# Shaping a nanobody against a MarR-family regulator

The target is a DNA-binding transcriptional regulator of the MarR family, from Lentzea. The site is a surface formed by several of its helices, and the binder is a 116-residue nanobody.

Target sequence: MDAGELGLRYLTTSARIRRTVDERMAASGVSLARTKILQVLAGLGPVKQTRLATELGMAARSITQAVEAMERDGLVKRSSDAADKRAKVVSATPAGLAALTAGEASGDAVLRSIFERLGPARLEALDEILEVLGEHD

Starting nanobody: QLQLVESGGGLVQAGGSLRLSCTASGSTGVMGWFRQGPGKEREFVAVISANGATTYYVDSVKGRFTISRDNAKNTLYLQMNSLKSEDTAVYYCAALLRGKLLNVYWGKGTRVTVSS

Computed backbone of the complex, before any changes:
């Protein structure tokens, strides 16, 4: 087994697992994308939409579309910045806070479902492997 | 790792009250209560923001349950009044940590049984 080939397979498998988590979370009502936005807002409080894009590594158009949809659904609220009326400040609503906790719980349940199938021995081995990989950086 | 320990569950007659507590081993962000009834999936009950200023409740408990927190003691509370048989469940404390997506810490739960 070549280490480079295994590394690429790891990245590919990780991407598939992430997609599975997103699909199952979306089916249960709160997507991974929306949960990520709400998590940043819960941590930072009200922030400019540009700051939200930076924190999430998203293009400005993508964050604008997501925030507009979430505002329509009552999860966030936008207001004008007092210092710069052209800047939009985004904050989570109380319903958004509930959606955040539901999304986090859903995602946690999906991850447990995927990884618990490994069993204790493989979970322990994976934990050791990830520890070693994390130390490299 | 963050640990959450719930207490305050028990047997209570319908119309009665209980107060649940959840003590965290360290500072937390958003916290909430979930419950799991017999043969049911775990469901959302209430959530409170990190600074305690914002709360939200599932409709079935509004006006009867009050979530609060004391950040000096790292403790979350759920005051449950006018209890009904459908409130019978294991109640779980949940805490979200900043900086990690899908990283929810759960307590082991405390059982609430509401008898007629």
């Amino acid at each position: 087994m070549d280490a480079g080939e295994l590394g690429l397979r790891y990245l590919t498998t990780s991407a598939r697992i992430r997609r599975t988590v997103d699909e199952r979370m979306a089916a249960s009502g709160v997507s991974l994308a929306r949960t990520k936005i709400l998590q940043v807002l819960a941590g930072l409080g009200p922030v400019k939409q540009t700051r939200l894009a930076t924190e999430l590594g998203m293009a400005a158009r993508s964050i604008t579309q997501a925030v507009e949809a979430m505002e329509r659904d009552g999860l966030v609220k936008r207001s004008s910045d007092a210092a710069d009326k052209r800047a939009k400040v985004v904050s989570a609503t109380p319903a958004g806070l509930a959606a955040l906790t539901a999304g986090e719980a859903s995602g946690d349940a999906v991850l447990r479902s995927i990884f618990e199938r490994l069993g204790p021995a493989r979970l322990e081995a994976l934990d050791e492997i990830l520890e070693v990989l994390g130390e490299h950086d | 790792q963050l640990q959450l320990v719930e207490s305050g569950g028990g047997l209570v007659q319908a119309g009665g009250s209980l107060r649940l507590s959840c003590t965290a081993s360290g500072s937390t962000g958003v916290m909430g209560w979930f419950r799991q009834g017999p043969g049911k999936e775990r469901e959302f009950v209430a959530v409170i923001s990190a600074n305690g200023a914002t709360t939200y409740y599932v409709d079935s408990v509004k006006g009867r349950f009050t979530i609060s927190r004391d950040n000096a003691k790292n403790t979350l509370y759920l005051q449950m009044n006018s209890l009904k048989s459908e409130d019978t469940a294991v109640y779980y404390c949940a805490a979200l940590l900043r900086g990690k997506l899908l990283n929810v810490y759960w307590g082991k739960g405390t059982r609430v049984t509401v008898s007629s």

All structures and binding effects here are computed predictions, with nothing measured experimentally. Residues are numbered sequentially along each chain, not by an antibody scheme. Each variant is made from, and compared with, the parent sequence, meaning the best design so far.

## The CDR3 loop

Binder L102, in the third binding loop (CDR3), rests against target M25, L32, G107 and L111, and its backbone hydrogen-bonds to target E104. Assume L to Y at position 102 is introduced. Is binding predicted to drop?

Result: Yes, it is predicted to drop. Tyrosine reaches target V21 and hydrogen-bonds to target D22, but leaves target L32, and binder N103 loses its backbone bond to target E104. The longer, flat side chain may shift the loop.

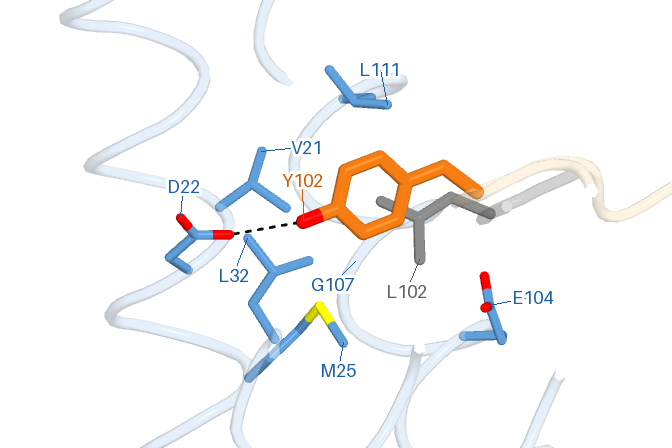
L to Y at position 102, with the old side chain gray, the new one orange, and target residues including V21, D22, M25 and L32 blue. These views use one predicted model apiece and draw its polar contacts as dashes; the text goes by what most predictions agree on, which may be fewer bonds.

Binder K100 hydrogen-bonds to target Q39 through its backbone. Would a variant with K to L at position 100 beat the parent sequence?

Result: Probably not; it is predicted to fall short. No reliable bound arrangement emerges. A backbone bond does not require lysine, so the contacts leave this loss unexplained.

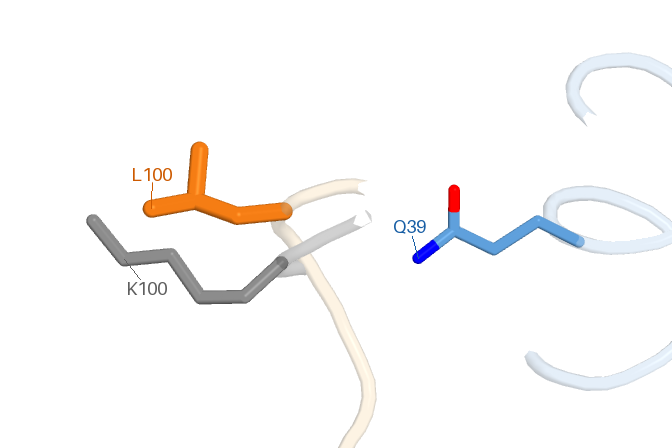
K to L at position 100, beside target Q39.

Binder V104 lies against target E104 and D108. Is V to I at position 104 a gain, a loss or a wash?

Result: A predicted gain, and the mutation joins the parent sequence. Isoleucine keeps both contacts and adds target A105, although binder V47 loses target T101 and binder L102 loses target L111. The extra carbon probably fills space along the helix while preserving valine's branched shape.

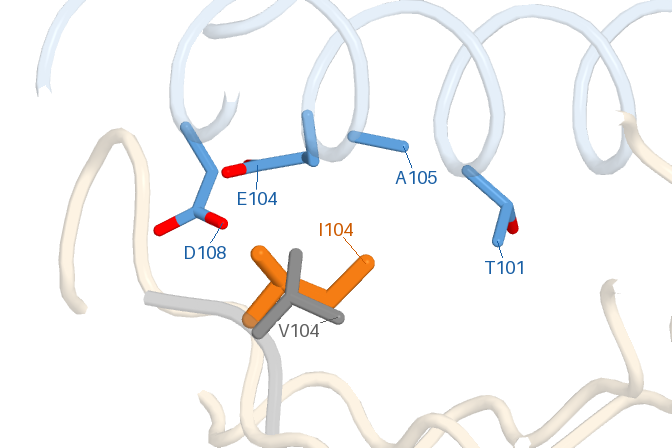
V to I at position 104, with target T101, E104, A105 and D108.

## Along the target helix from P94 to D108

Binder V47, at the start of the CDR2 region, touches target L97 and A98. Would V to I at position 47 be worth keeping?

Result: No, predicted binding declines sharply. The nanobody cannot be placed with confidence. This spot may already be too snug for another carbon.

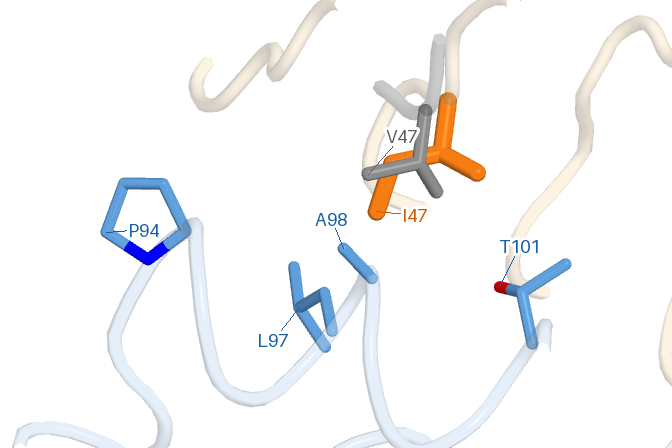
V to I at position 47, with target P94, L97, A98 and T101.

Binder I104 contacts target E104, A105 and D108. How would I to A at position 104 change engagement with the target?

Result: It greatly weakens predicted engagement, leaving the binding geometry uncertain. Alanine's lone methyl group is probably too short to cover the helix surface.

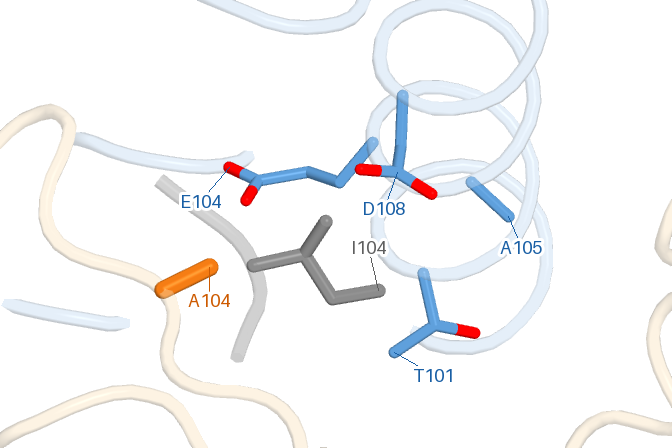
I to A at position 104, facing target E104, A105 and D108.

Assume instead I to Y at position 104, replacing the isoleucine that meets target E104, A105 and D108. Is binding predicted to drop?

Result: Yes, it is predicted to drop steeply, and no dependable model of the complex results. A large, rigid ring likely fits poorly where a compact branched chain sits well.

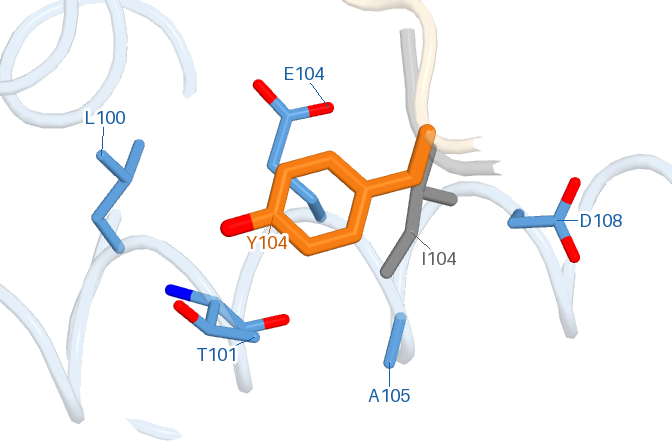
I to Y at position 104, with the variant overlaid on the parent's pose near target T101, E104, A105 and D108.

Binder T54, in the CDR2 region, leans on target P94 and L97. Would T to S at position 54 beat the parent sequence?

Result: Probably not; they are predicted to be about even, so threonine stays. Serine only grazes target P94, which suggests that threonine's contacts at this edge contribute little.

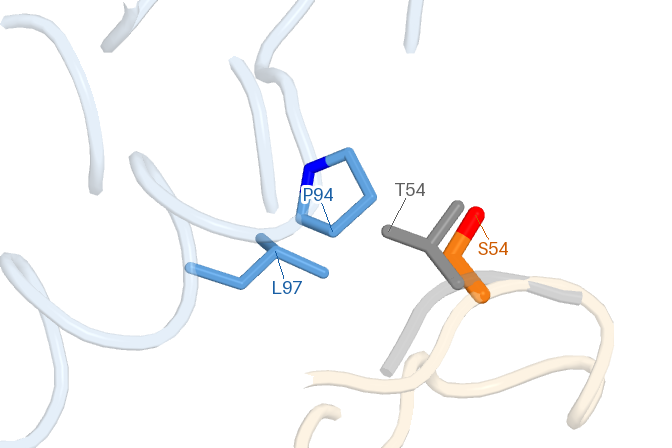
T to S at position 54, with target P94 and L97.

Nearby, binder Y56 covers target P94, A95 and A98. A quick check on Y to L at position 56: gain, loss or wash?

Result: A large predicted loss, with no trustworthy placement of the binder. Proline and small alanines offer a shallow surface that probably suits a broad ring better than a branched chain.

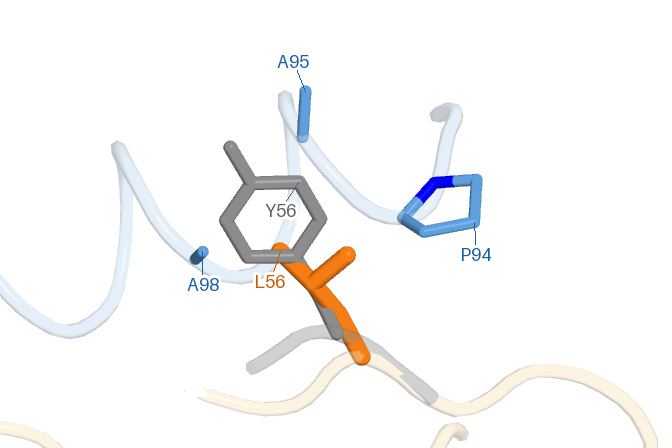
Y to L at position 56, with target P94, A95 and A98.

Binder L96, at the base of CDR3, touches target L100 and E104. Would L to Y at position 96 be worth adopting?

Result: No, computed binding falls a long way, and the bound pose is uncertain. The ring may be too bulky for the gap between loop and helix.

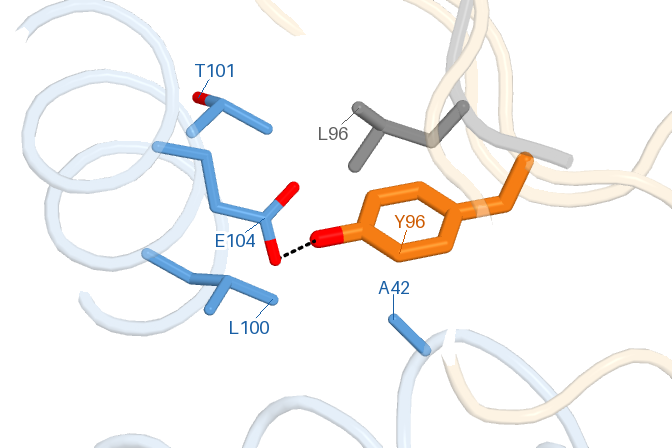
L to Y at position 96, with target A42, L100, T101 and E104.

I to S at position 104 puts a small polar residue where isoleucine contacts target E104, A105 and D108. How would engagement change?

Result: It is predicted to weaken greatly, with no well-defined complex. Taken with valine, alanine and tyrosine, this suggests a preference for a medium-sized nonpolar side chain. Even acidic target residues have carbon atoms to pack against.

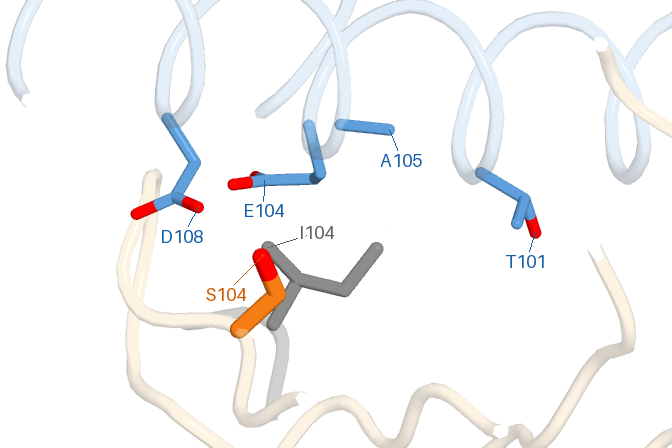
I to S at position 104, near target E104, A105 and D108.

Assume L to R at position 96, replacing the leucine beside target L100 and E104. Is binding predicted to drop?

Result: Yes, the predicted drop is large, and the binder finds no convincing position. Arginine could in principle pair with glutamate, but like tyrosine it may need too much room, and burying a charge is costly.

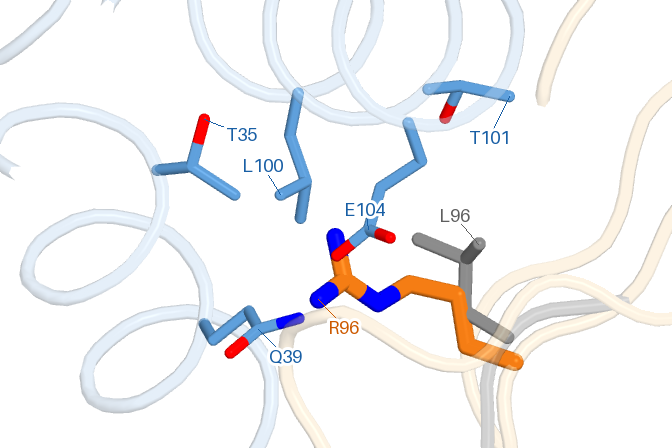
L to R at position 96, with the variant overlaid on the parent's pose near target Q39, L100 and E104.

## CDR1, CDR3 and the CDR2 flank

Binder G29, in CDR1, has no consistent contact with the target. Would a variant with G to W at position 29 beat the parent sequence?

Result: Most likely, yes. Predicted binding improves, and the mutation is carried forward. Tryptophan lies against target Q39, A42, G43 and L100, and binder L102 regains target L111. The broad ring appears to bridge two helices over surface that glycine cannot reach.

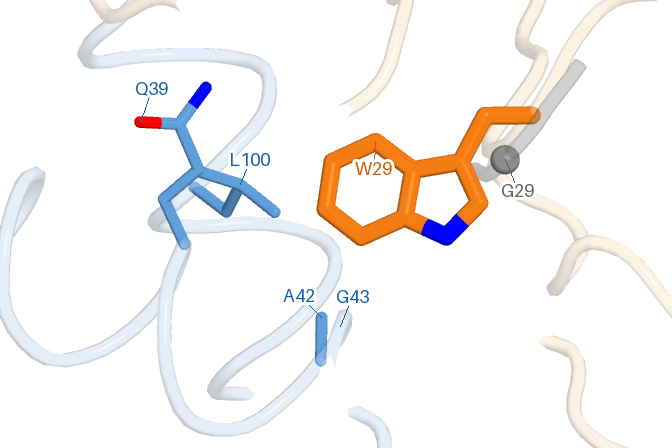
G to W at position 29, with target Q39, A42, G43 and L100.

Binder L102 now sits among target M25, L32, G107 and L111, with its backbone bonded to target E104. Is L to R at position 102 a gain, a loss or a wash?

Result: A heavy predicted loss. Arginine holds no stable contact with the target. Binder W29 gains a hydrogen bond to the backbone of target A42 but loses target Q39 and L100, and binder K100 loses its bond to target Q39. The nonpolar pocket probably excludes the charge, disturbing neighbouring contacts.

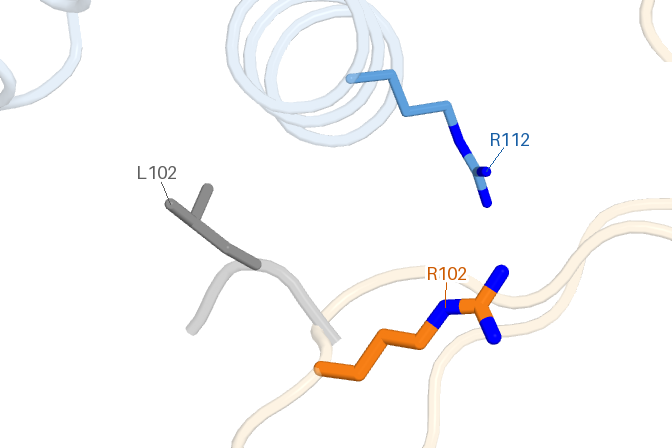
L to R at position 102, with the parent binder overlaid on the new pose and target R112 drawn.

L to H at position 102 places a polar ring where leucine meets target M25, L32, G107 and L111. Would it be worth keeping?

Result: No, modelled binding declines severely. Histidine retains target M25, G107 and the backbone bond to E104, but not L32 or L111. Binder W29 also loses target L100, binder L101 loses target K36, and binder N103 loses its bond to target E104. Histidine seems to match the pocket in neither shape nor polarity.

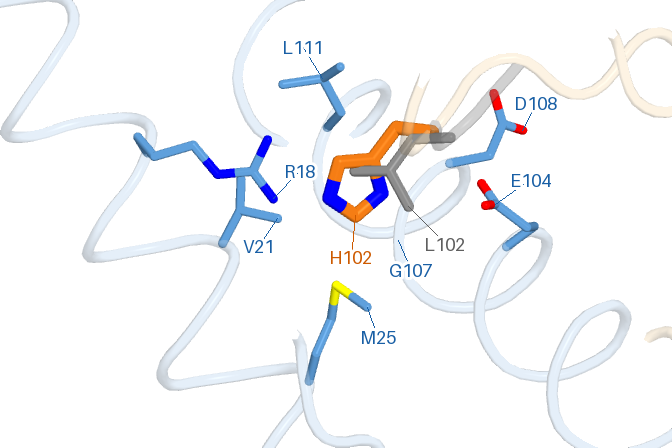
L to H at position 102, with target residues including M25, E104, G107 and L111.

On the CDR2 flank, binder Y56 still spans target P94, A95 and A98. How would Y to T at position 56 change engagement?

Result: Predicted engagement becomes much weaker. Threonine touches target P94 and A98 but misses A95. Binder V47 trades target A98 for T101, and binder W29 loses target L100. As with leucine, a smaller side chain apparently cannot replace the ring's coverage.

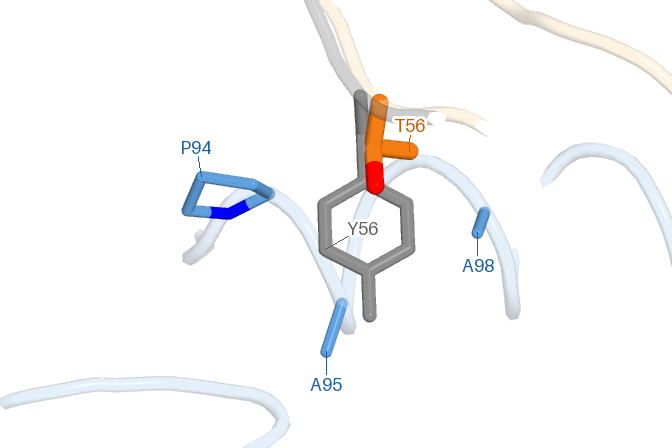
Y to T at position 56, facing target P94, A95 and A98.

Assume L to Q at position 102, where leucine fills the pocket of target M25, L32, G107 and L111. Is binding predicted to drop?

Result: Yes, it is predicted to drop sharply. Glutamine keeps only the backbone bond to target E104. Binder W29 loses target Q39 and L100, and binder K100 loses its bond to target Q39. Glutamine is near leucine in size, so its polar amide is the likely problem.

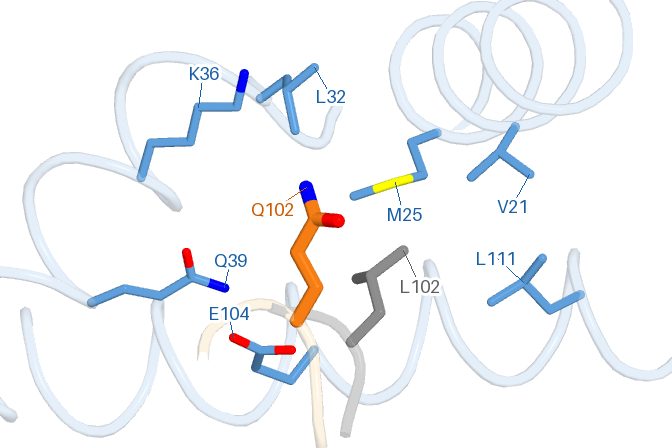
L to Q at position 102, with target residues including M25, L32, E104 and L111.

Binder L101 rests on target L32, T35 and K36, with a backbone hydrogen bond to target Q39. Would L to F at position 101 beat the parent sequence?

Result: Most likely, yes. It is predicted to bind better and becomes the parent sequence. Phenylalanine keeps the packing contacts and now lies against target Q39 in place of the hydrogen bond. Target D108 gains a backbone-to-backbone bond with binder L102 and a hydrogen bond with binder N103.

Some packing is lost: binder F34 with target A105, binder R98 with target G43, and binder I104 with target E104. The ring may cover the helix more fully and settle CDR3 closer to target D108.

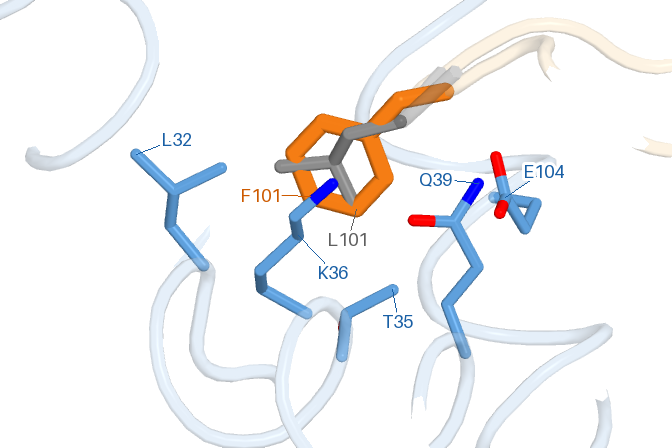
L to F at position 101, with target L32, T35, K36 and Q39.

Binder L102 contacts target M25, L32, G107 and L111, and its backbone now bonds to target E104 and D108. L to F at position 102: gain, loss or wash?

Result: A large predicted loss. Phenylalanine keeps the pocket contacts and the bond to target E104, which it also packs against, but the bonds from binder positions 102 and 103 to target D108 disappear. Being nonpolar seems insufficient here, since a ring may push the loop out of alignment.

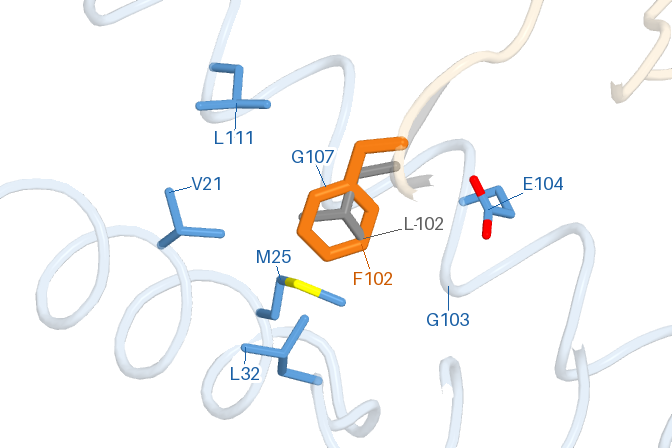
L to F at position 102, with target residues including M25, L32, E104, G107 and L111.

## The whole interface

The best design combines G to W at position 29, L to F at position 101 and V to I at position 104. It is predicted to bind far better than the starting nanobody, and its interface is modelled with confidence.

Final sequence: QLQLVESGGGLVQAGGSLRLSCTASGSTWVMGWFRQGPGKEREFVAVISANGATTYYVDSVKGRFTISRDNAKNTLYLQMNSLKSEDTAVYYCAALLRGKFLNIYWGKGTRVTVSS

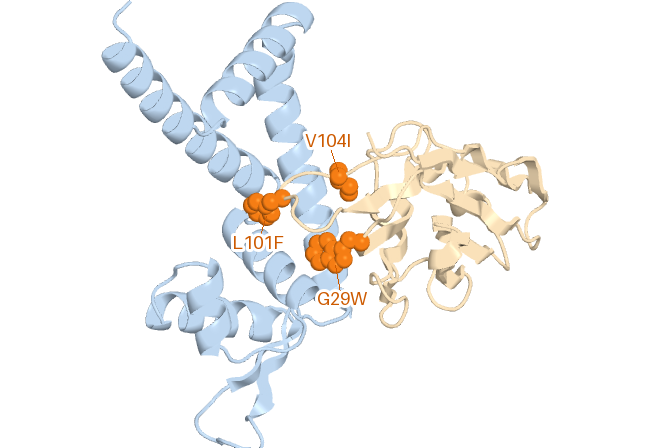
The final complex, with the target pale blue, the binder pale orange and the side chains that differ from the start as orange spheres.

The predictions favor a CDR3 with closely fitted nonpolar side chains. Binder position 101 does better with phenylalanine across target L32, T35, K36 and Q39. Position 102 prefers leucine in the pocket of target M25, L32, G107 and L111, and position 104 prefers isoleucine against target A105 and D108. Hydrogen bonds from this loop to target Q39, E104 and D108 appear worth preserving.

Elsewhere on the binder, the predictions favor broad rings: tryptophan at 29 to bridge two helices, and tyrosine at 56 to cover target P94, A95 and A98. Binder V47, L96 and K100 are best left alone among the options tried, while position 54 accepts threonine or serine.

The predictions argue against polar, charged or aromatic residues at binder position 102, very small or aromatic ones at 104, added bulk at 47 or 96, and removal of the ring at 56.